Side-chain chemistry at a nanobody interface with a DUF3489 domain

The target is a DUF3489 domain-containing protein from Rhodobacterales, possibly one domain of a longer chain. The binder is a nanobody (VHH) of 120 residues.

Target sequence: MTNTDIQTANGVSATKAVSPKTTRAAQLRQMLTRKSGATIAQIQLAFAWQPHTARAAISSLRKAGAVVERSDTPKGSVYRIVQEDVPQ

Starting nanobody: QVQLQESGGGLVQAGGSLRLSCAASGSDFILDGMGWYRQAPGKQRELVAHSTSDGYADYADSVKGRFTISRDNAKNTVYLQMNSLKPEDTAVYYCNAIRFDDGFNLYDYWGQGTQVTVSS

Backbone model:
């Protein structure tokens, strides 16, 4: 696997396995950590989920200990992981 | 293995009420979503209502104001109170549950279905 390189086809098909630690849970957390958060529609698109499935995924994050806020806007509900901005 | 057991279907006159129940067994964890789909003859299966473990409820537009979903997380059981039933509500109602593992792989579970028939 290469960094941001264009994947080379043909000739050599053996590539290093990418670590499986980049999970859907990690991807969802990253999406929700952004300042803008995400709507249910954005989560649906990113993961190919139905709306109730996207809401269930947020519920699962909360069970795992994430503090997820919902903000209602004219464009729909926006979900965002509330982070304490505490420098390490 | 998660198994879903439905109950509460039957025959009812238009304007009547039924209460469906679905209990999940074979799991020590709270399911992330539980709810109901229905399928009438010749039609595609459609969402009726679905509830997250933290209490958010989604409803199909056709049932809003008439149907209420609720759940008991301690029993992994979901209920559908169906009021003001209409002939077009006639269908097989399927319990559905979903779960995410730690990697957010999605698991779906389905009941066998229970017939609801609403007569004029």
């Amino acid at each position: 696997m290469t960094n941001t390189d264009i994947q080379t086809a043909n000739g050599v098909s053996a590539t290093k396995a990418v670590s499986p630690k980049t999970t859907r849970a990690a991807q969802l957390r990253q999406m929700l950590t952004r300042k803008s958060g995400a709507t249910i529609a954005q989560i649906q698109l990113a993961f190919a989920w139905q709306p109730h499935t996207a809401r269930a995924a947020i519920s699962s994050l909360r069970k795992a200990g994430a503090v997820v806020e919902r903000s209602d806007t004219p464009k729909g509900s926006v979900y965002r992981i509330v982070q304490e901005d505490v420098p390490q | 293995q998660v198994q879903l057991q439905e109950s509460g279907g039957g025959l009812v006159q238009a304007g009547g009420s039924l209460r469906l129940s679905c209990a999940a067994s074979g799991s020590d964890f709270i399911l992330d979503g539980m709810g109901w789909y229905r399928q009438a003859p010749g039609k595609q299966r459609e969402l009726v209502a679905h509830s997250t473990s933290d209490g958010y409820a989604d409803y199909a537009d056709s049932v809003k104001g008439r149907f209420t979903i609720s759940r008991d997380n301690a029993k992994n059981t979901v209920y559908l109170q169906m009021n003001s039933l209409k002939p077009e509500d006639t269908a097989v109602y399927y319990c559905n549950a979903i779960r995410f593992d730690d990697g957010f792989n999605l698991y779906d579970y389905w009941g066998q279905g229970t017939q609801v028939t609403v007569s004029s």

The site is mostly helical. It centres on target residues W49 to K63, with T23 to L28 and R70 nearby, and it mixes nonpolar side chains with several basic ones. Numbering runs sequentially along each chain rather than by an antibody scheme. All structures and binding outcomes here are computational estimates, and none has been measured. Each variant carries mutations in the nanobody and is compared with the parent sequence, the best design up to that point.

1. The first variant combines D54→E in CDR2 with F104→M in CDR3. D54 forms a salt bridge with target R62 and a backbone hydrogen bond to S59, while F104 lies against target R24, A25, L28, A57, S60 and L61. Computed binding goes down sharply. No reliable pose emerges, so we can only suspect that the longer acid or the flexible methionine fits poorly.

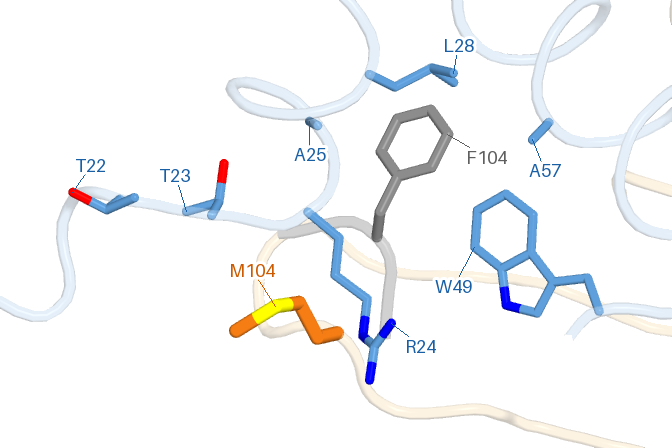
F104→M is laid onto the parent's pose near target R24, A25 and L28, with the old side chain gray, the new one orange and target residues blue. The close-ups each come from a single predicted structure, whose polar contacts are dashed; the discussion ignores those that don't recur across predictions.

2. D54→K reverses the charge facing target R62, and Y56→D replaces a CDR2 ring that rests on target R55 and hydrogen-bonds to it. This variant scores below the parent. K54 only grazes R62, while D56 forms salt bridges with target R62 and R70. The new ion pairs apparently cannot make up for the lost ring and a lysine placed among arginines.

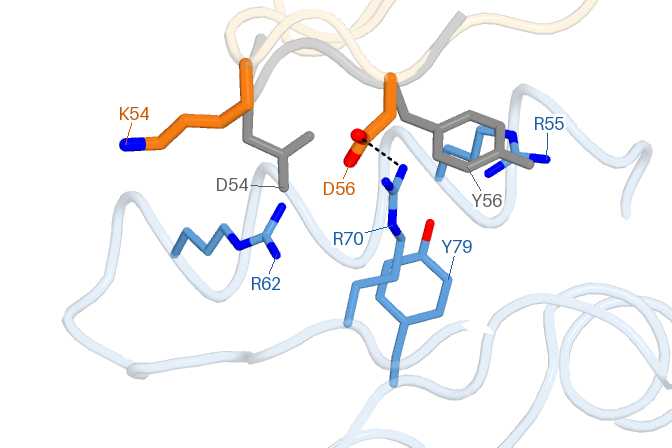
Y56→D and D54→K are shown with target R55, R62 and R70.

3. Two CDR2 positions change: H50→Y, where the histidine packs against target H52, and Y56→N, where the tyrosine covers target R55. The pair is predicted to destabilize the complex. Y50 still meets H52, but N56 merely brushes target R70, and binder D58 loses its contact with H52. Leaving R55 without an aromatic partner is a plausible cost.

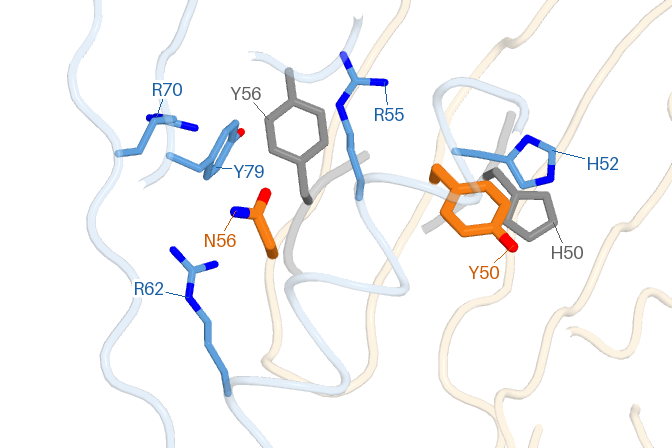
Y56→N and H50→Y are shown with target H52, R55 and R70.

4. Y56→H puts a smaller ring beside target R55, and I98→E alters a CDR3 residue that sits on target T53 and A56. The variant ranks far lower, and its placement is uncertain. Burying a carboxylate against these small, uncharged residues would be costly, though the histidine may contribute too.

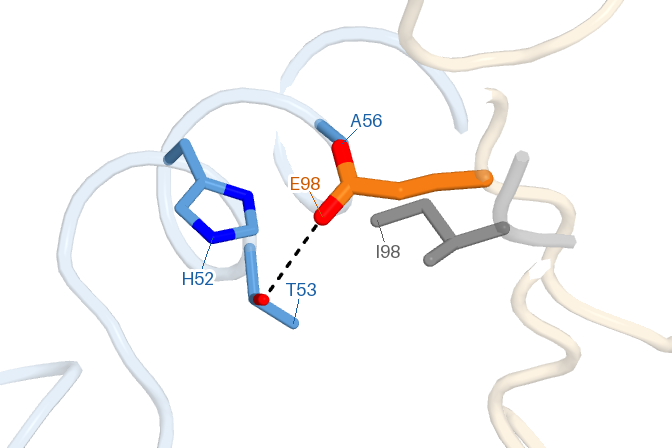
I98→E is shown with target H52, T53 and A56.

5. Next come D58→N in CDR2 and G103→T in CDR3. D58 touches target H52 and forms a salt bridge with R55, and G103 lies just within reach of target T23, R24 and A25. Computed binding drops steeply, leaving no dependable structure to inspect. Asparagine keeps the size of aspartate but not its charge, so a lost ion pair is one possible cause.

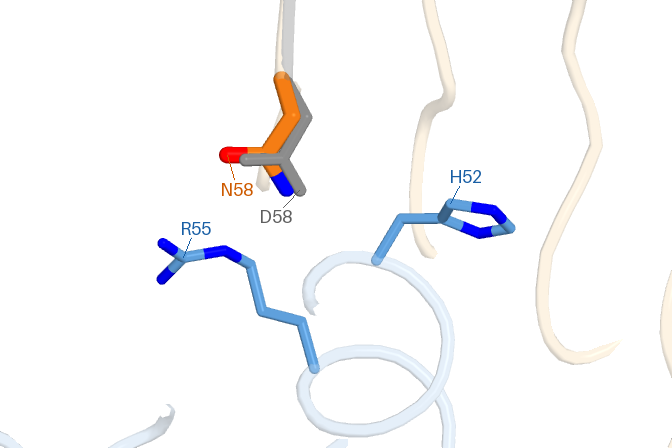
D58→N is laid onto the parent's pose beside target H52 and R55.

6. D54→S removes the acid paired with target R62, Y56→F removes the hydroxyl beside target R55, and F104→Y adds one to the ring lying on target A25, L28 and L61. Together they score far below the parent. Without a trustworthy pose, we cannot separate the loss of polar partners from the cost of a hydroxyl on a largely nonpolar patch.

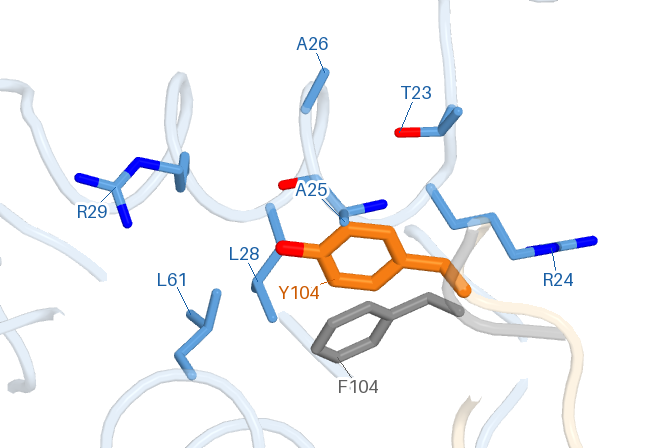
F104→Y is laid onto the parent's pose near target R24, A25, L28 and L61.

7. I30→T changes a CDR1 residue whose backbone hydrogen-bonds to target K63, and F104→L shrinks the side chain that spans target R24 to L28 and A57 to L61. Computed binding is essentially unchanged, and the parent stays. L104 keeps target R24, A25 and L28, binder G103 gains a backbone hydrogen bond with A25, and binder F100 reaches target T53. These gains may be offset as T30 loosens from K63 and binder D54 leaves target S59.

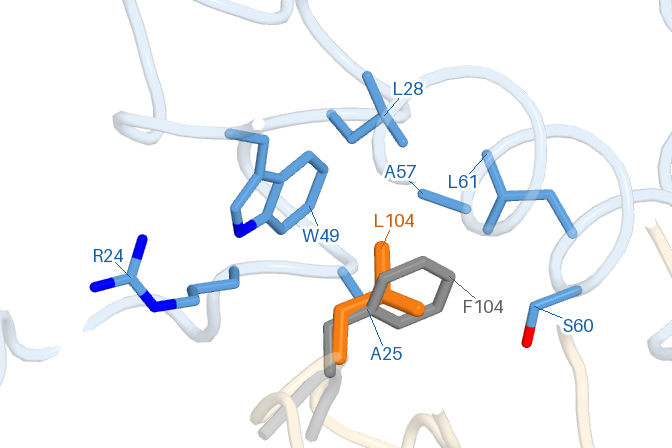
F104→L is shown with target R24, A25, L28, A57, S60 and L61.

8. F104→L, on the same patch around target L28, is now paired with L31→P, at a CDR1 position with no stable target contact. Computed binding goes up, and this becomes the parent sequence. Binder G103 now makes backbone hydrogen bonds with target R24 and A25, and F100 reaches target T53, although D54 again leaves target S59. Leucine may let CDR3 settle closer. P31 makes no steady contact, so any benefit from it is probably indirect, perhaps a stiffer loop.

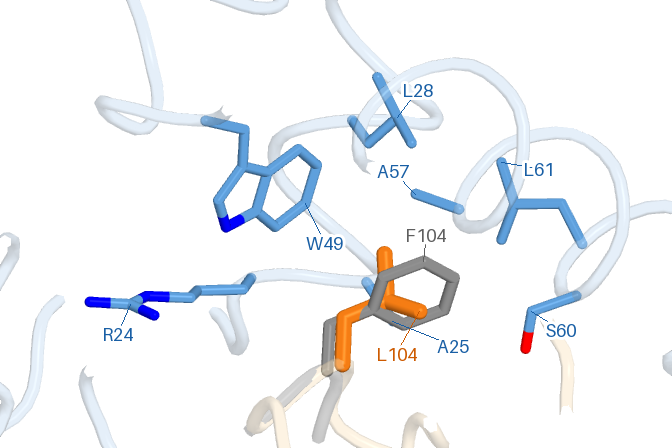
F104→L is shown against target R24, A25 and L28, with the old binder laid onto the new pose.

9. This variant carries I30→Y, D32→T and H50→V. In the new parent, I30 grazes target K63, D32 forms a salt bridge with it, and H50 both packs on and hydrogen-bonds to target H52. The variant ranks lower. The nanobody docks differently: T32 hydrogen-bonds to the backbone of target L45 and A46, V50 lies on L45, and Y30 has no steady partner. Removing two polar anchors probably frees it from the original orientation.

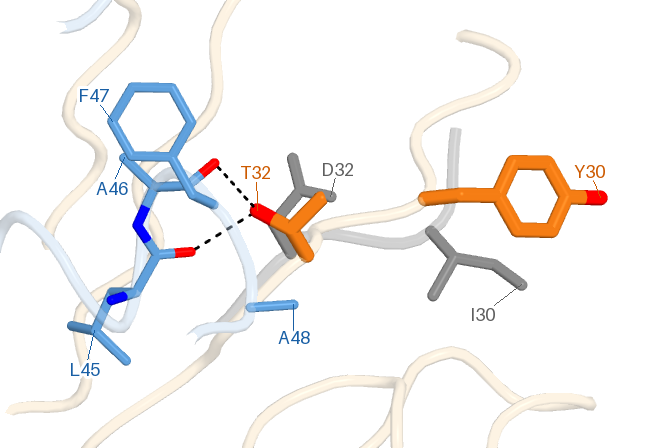
D32→T and I30→Y are shown near target L45 and A46, with the old binder laid onto the new pose.

10. D58→N neutralizes the partner of target R55, alongside Y107→N at a CDR3 position with no lasting target contact. Strong destabilization of the complex is predicted. The pose shifts and N58 only skims target P51 and H52. Hydrogen bonds from binder Y37 to target Q50 and from binder H50 to target H52 disappear, as does the packing of I98 on target T53. As in variant 5, the charge at 58 is a likely factor.

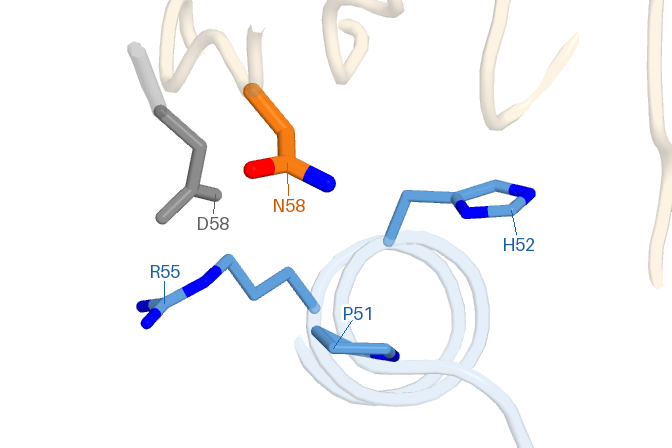
D58→N is shown with target P51, H52 and R55.

11. G33→A adds a methyl where CDR1 lightly touches target A56, and Y56→F takes the hydroxyl off the ring on target R55. The result scores below the parent. A33 still hardly touches the target, and F56 keeps its packing but not its hydrogen bond. Binder H50 also loses its hydrogen bond to target H52. Either the missing hydroxyl or a backbone that prefers glycine could be responsible.

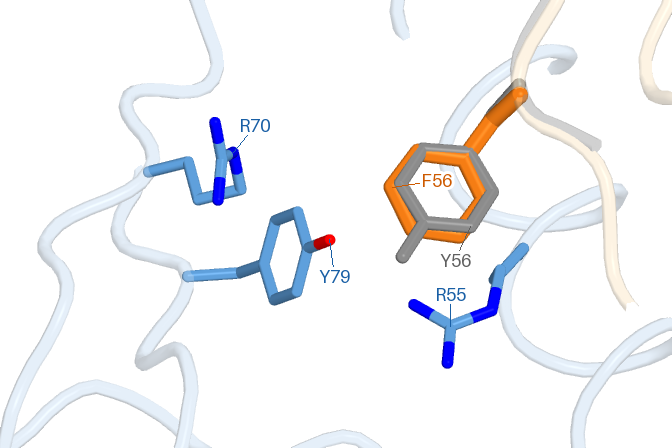
Y56→F is shown with target R55, R70 and Y79.

12. I30→L alters the residue grazing target K63, while F100→I replaces a CDR3 ring spread across target W49, T53, A56, A57 and S60. Computed binding goes down. L30 has no steady contact, and I100 retains only target A56 and A57. Neighbours find some new packing, but binder Y37 and Y56 lose hydrogen bonds to target Q50 and R55. Isoleucine seems too compact to cover this surface.

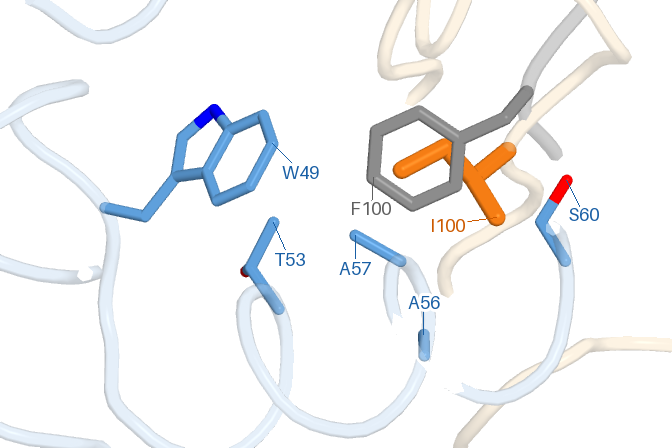
F100→I is shown with target W49, T53, A56, A57 and S60.

13. D58→E lengthens the acid paired with target R55, and L106→A trims a CDR3 side chain resting on target T53. This variant falls far below the parent in rank, with no convincing pose. A misplaced carboxylate and a gap over T53 are both reasonable explanations.

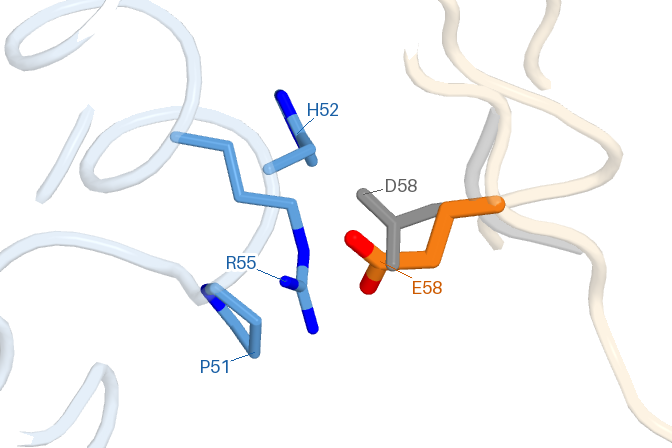
D58→E is laid onto the parent's pose near target P51, H52 and R55.

14. L104→I moves the branch point of the side chain on target R24, A25 and L28, and Y109→F changes a CDR3 residue with no steady target contact. Computed binding goes down a long way. I104 trades L28 for target W49 and makes a backbone hydrogen bond to R24, while binder G103 loses its own. Branching near the backbone may distort the loop, though these modest shifts do not fully explain so large a drop.

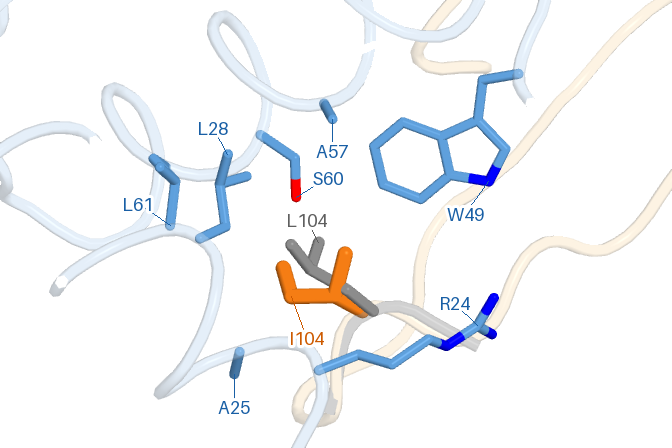
L104→I is shown with target R24, A25, L28 and W49.

15. D58→E, at the salt bridge to target R55, comes with G103→S, where the backbone pairs with target R24 and A25. The combination is predicted to destabilize the complex. S103 keeps that pairing and adds contact with target T23. E58 instead leaves R55, packing on target P51 and H52 and hydrogen-bonding to the H52 backbone, which makes it the likelier cause.

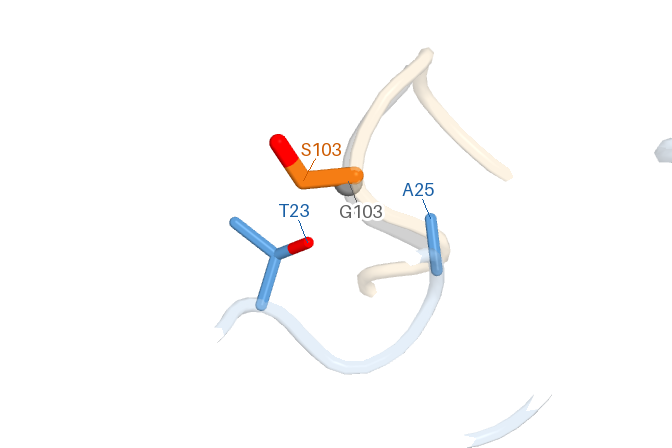
G103→S is shown with target T23 and A25.

16. G33→A near target A56 and D58→E at target R55 join L104→F, which restores the ring over target R24, A25 and L28. The variant scores far below the parent. E58 keeps the salt bridge this time, and F104 also reaches target W49, A57 and L61. However, binder Y37 and H50 lose hydrogen bonds to target Q50 and H52, and binder L47 leaves H52. Broader packing at one end apparently does not compensate for disruption at the other.

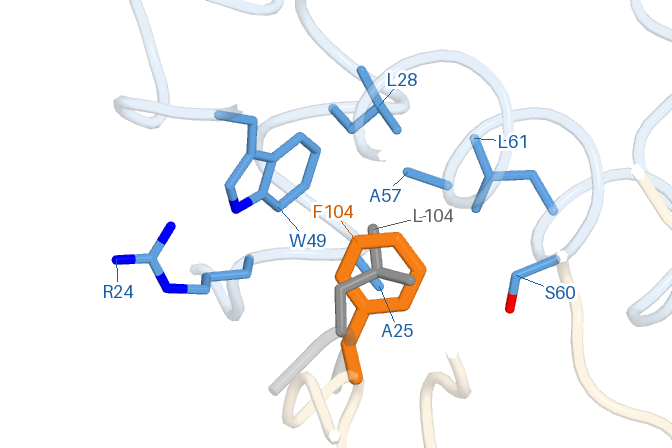
L104→F is shown with target R24, A25, L28, W49, A57 and L61.

17. Two CDR3 neighbours change, D102→Y and G103→L. D102 scarcely touches target A25, and G103 pairs through its backbone with target R24 and A25. Computed binding goes up, and both mutations are carried forward. Y102 remains peripheral, while L103 packs on target T23 and keeps the bond to A25, though not to R24. The added nonpolar contact may help, but its effect cannot be separated from that of the tyrosine.

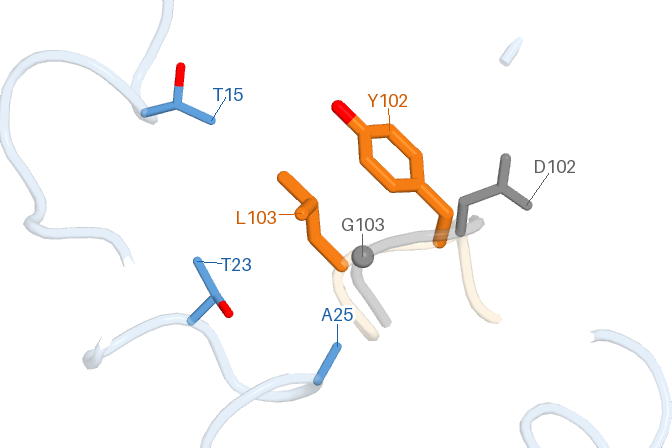
G103→L and D102→Y are shown with target T15, T23 and A25.

18. A57→P in the binder's CDR2 accompanies R99→Q and D108→Q in CDR3, and none of the old residues has a steady target contact. The variant ranks higher and becomes the parent sequence. Q99 just reaches target K63, while P57 and Q108 make no steady contact. Binder D32 gains packing on target A56, and Y56 loses its hydrogen bond to target R55. These contacts explain little, so loop stiffening or less repulsion from the basic site are only possibilities.

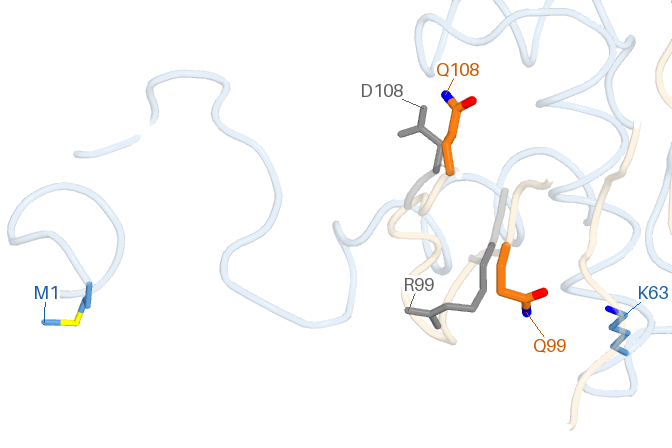
D108→Q and R99→Q are shown with target M1 and K63.

Variant 18 is the best design overall, carrying L31→P, A57→P, R99→Q, D102→Y, G103→L, F104→L and D108→Q. It ranks far higher than the starting nanobody, and its interface is predicted with confidence.

Final nanobody: QVQLQESGGGLVQAGGSLRLSCAASGSDFIPDGMGWYRQAPGKQRELVAHSTSDGYPDYADSVKGRFTISRDNAKNTVYLQMNSLKPEDTAVYYCNAIQFDYLLNLYQYWGQGTQVTVSS

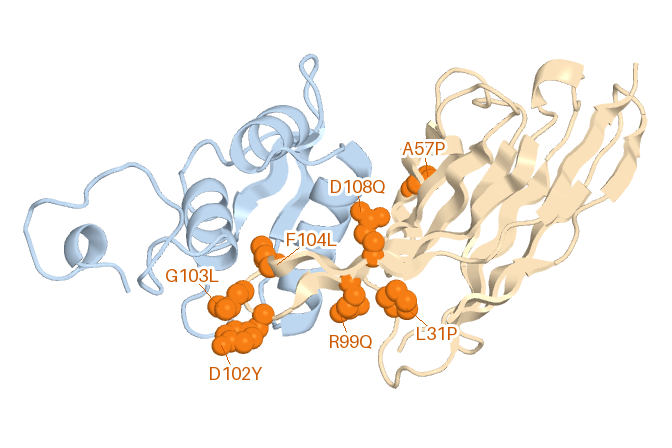
The final complex is shown with the target pale blue, the binder pale orange and side chains that differ from the start as orange spheres.

What does this target want from a binder? Mutations were always made in groups, so preferences at single positions are inferences. The predictions favor short acids facing the basic residues: binder D32 at target K63, D54 at R62 and D58 at R55. They favor tyrosine at binder 56 lying on R55, although its hydrogen bond appears dispensable. Binder Y37, L47 and H50 supply hydrogen bonds and packing around target Q50 and H52.

In CDR3, the predictions favor nonpolar side chains: I98 and L106 over target T53, the broad F100 ring between target W49 and S60, and L104 on target R24, A25 and L28. Position 103 accepts leucine against target T23 while its backbone pairs with A25. Prolines at binder 31 and 57, away from direct contact, accompany predicted gains.

The changes to avoid, on these predictions, are neutralizing or lengthening the acids at 54 and 58, replacing H50 or Y56, putting a charge at 98, shrinking 100 or 106, and exchanging L104 for its isomer isoleucine.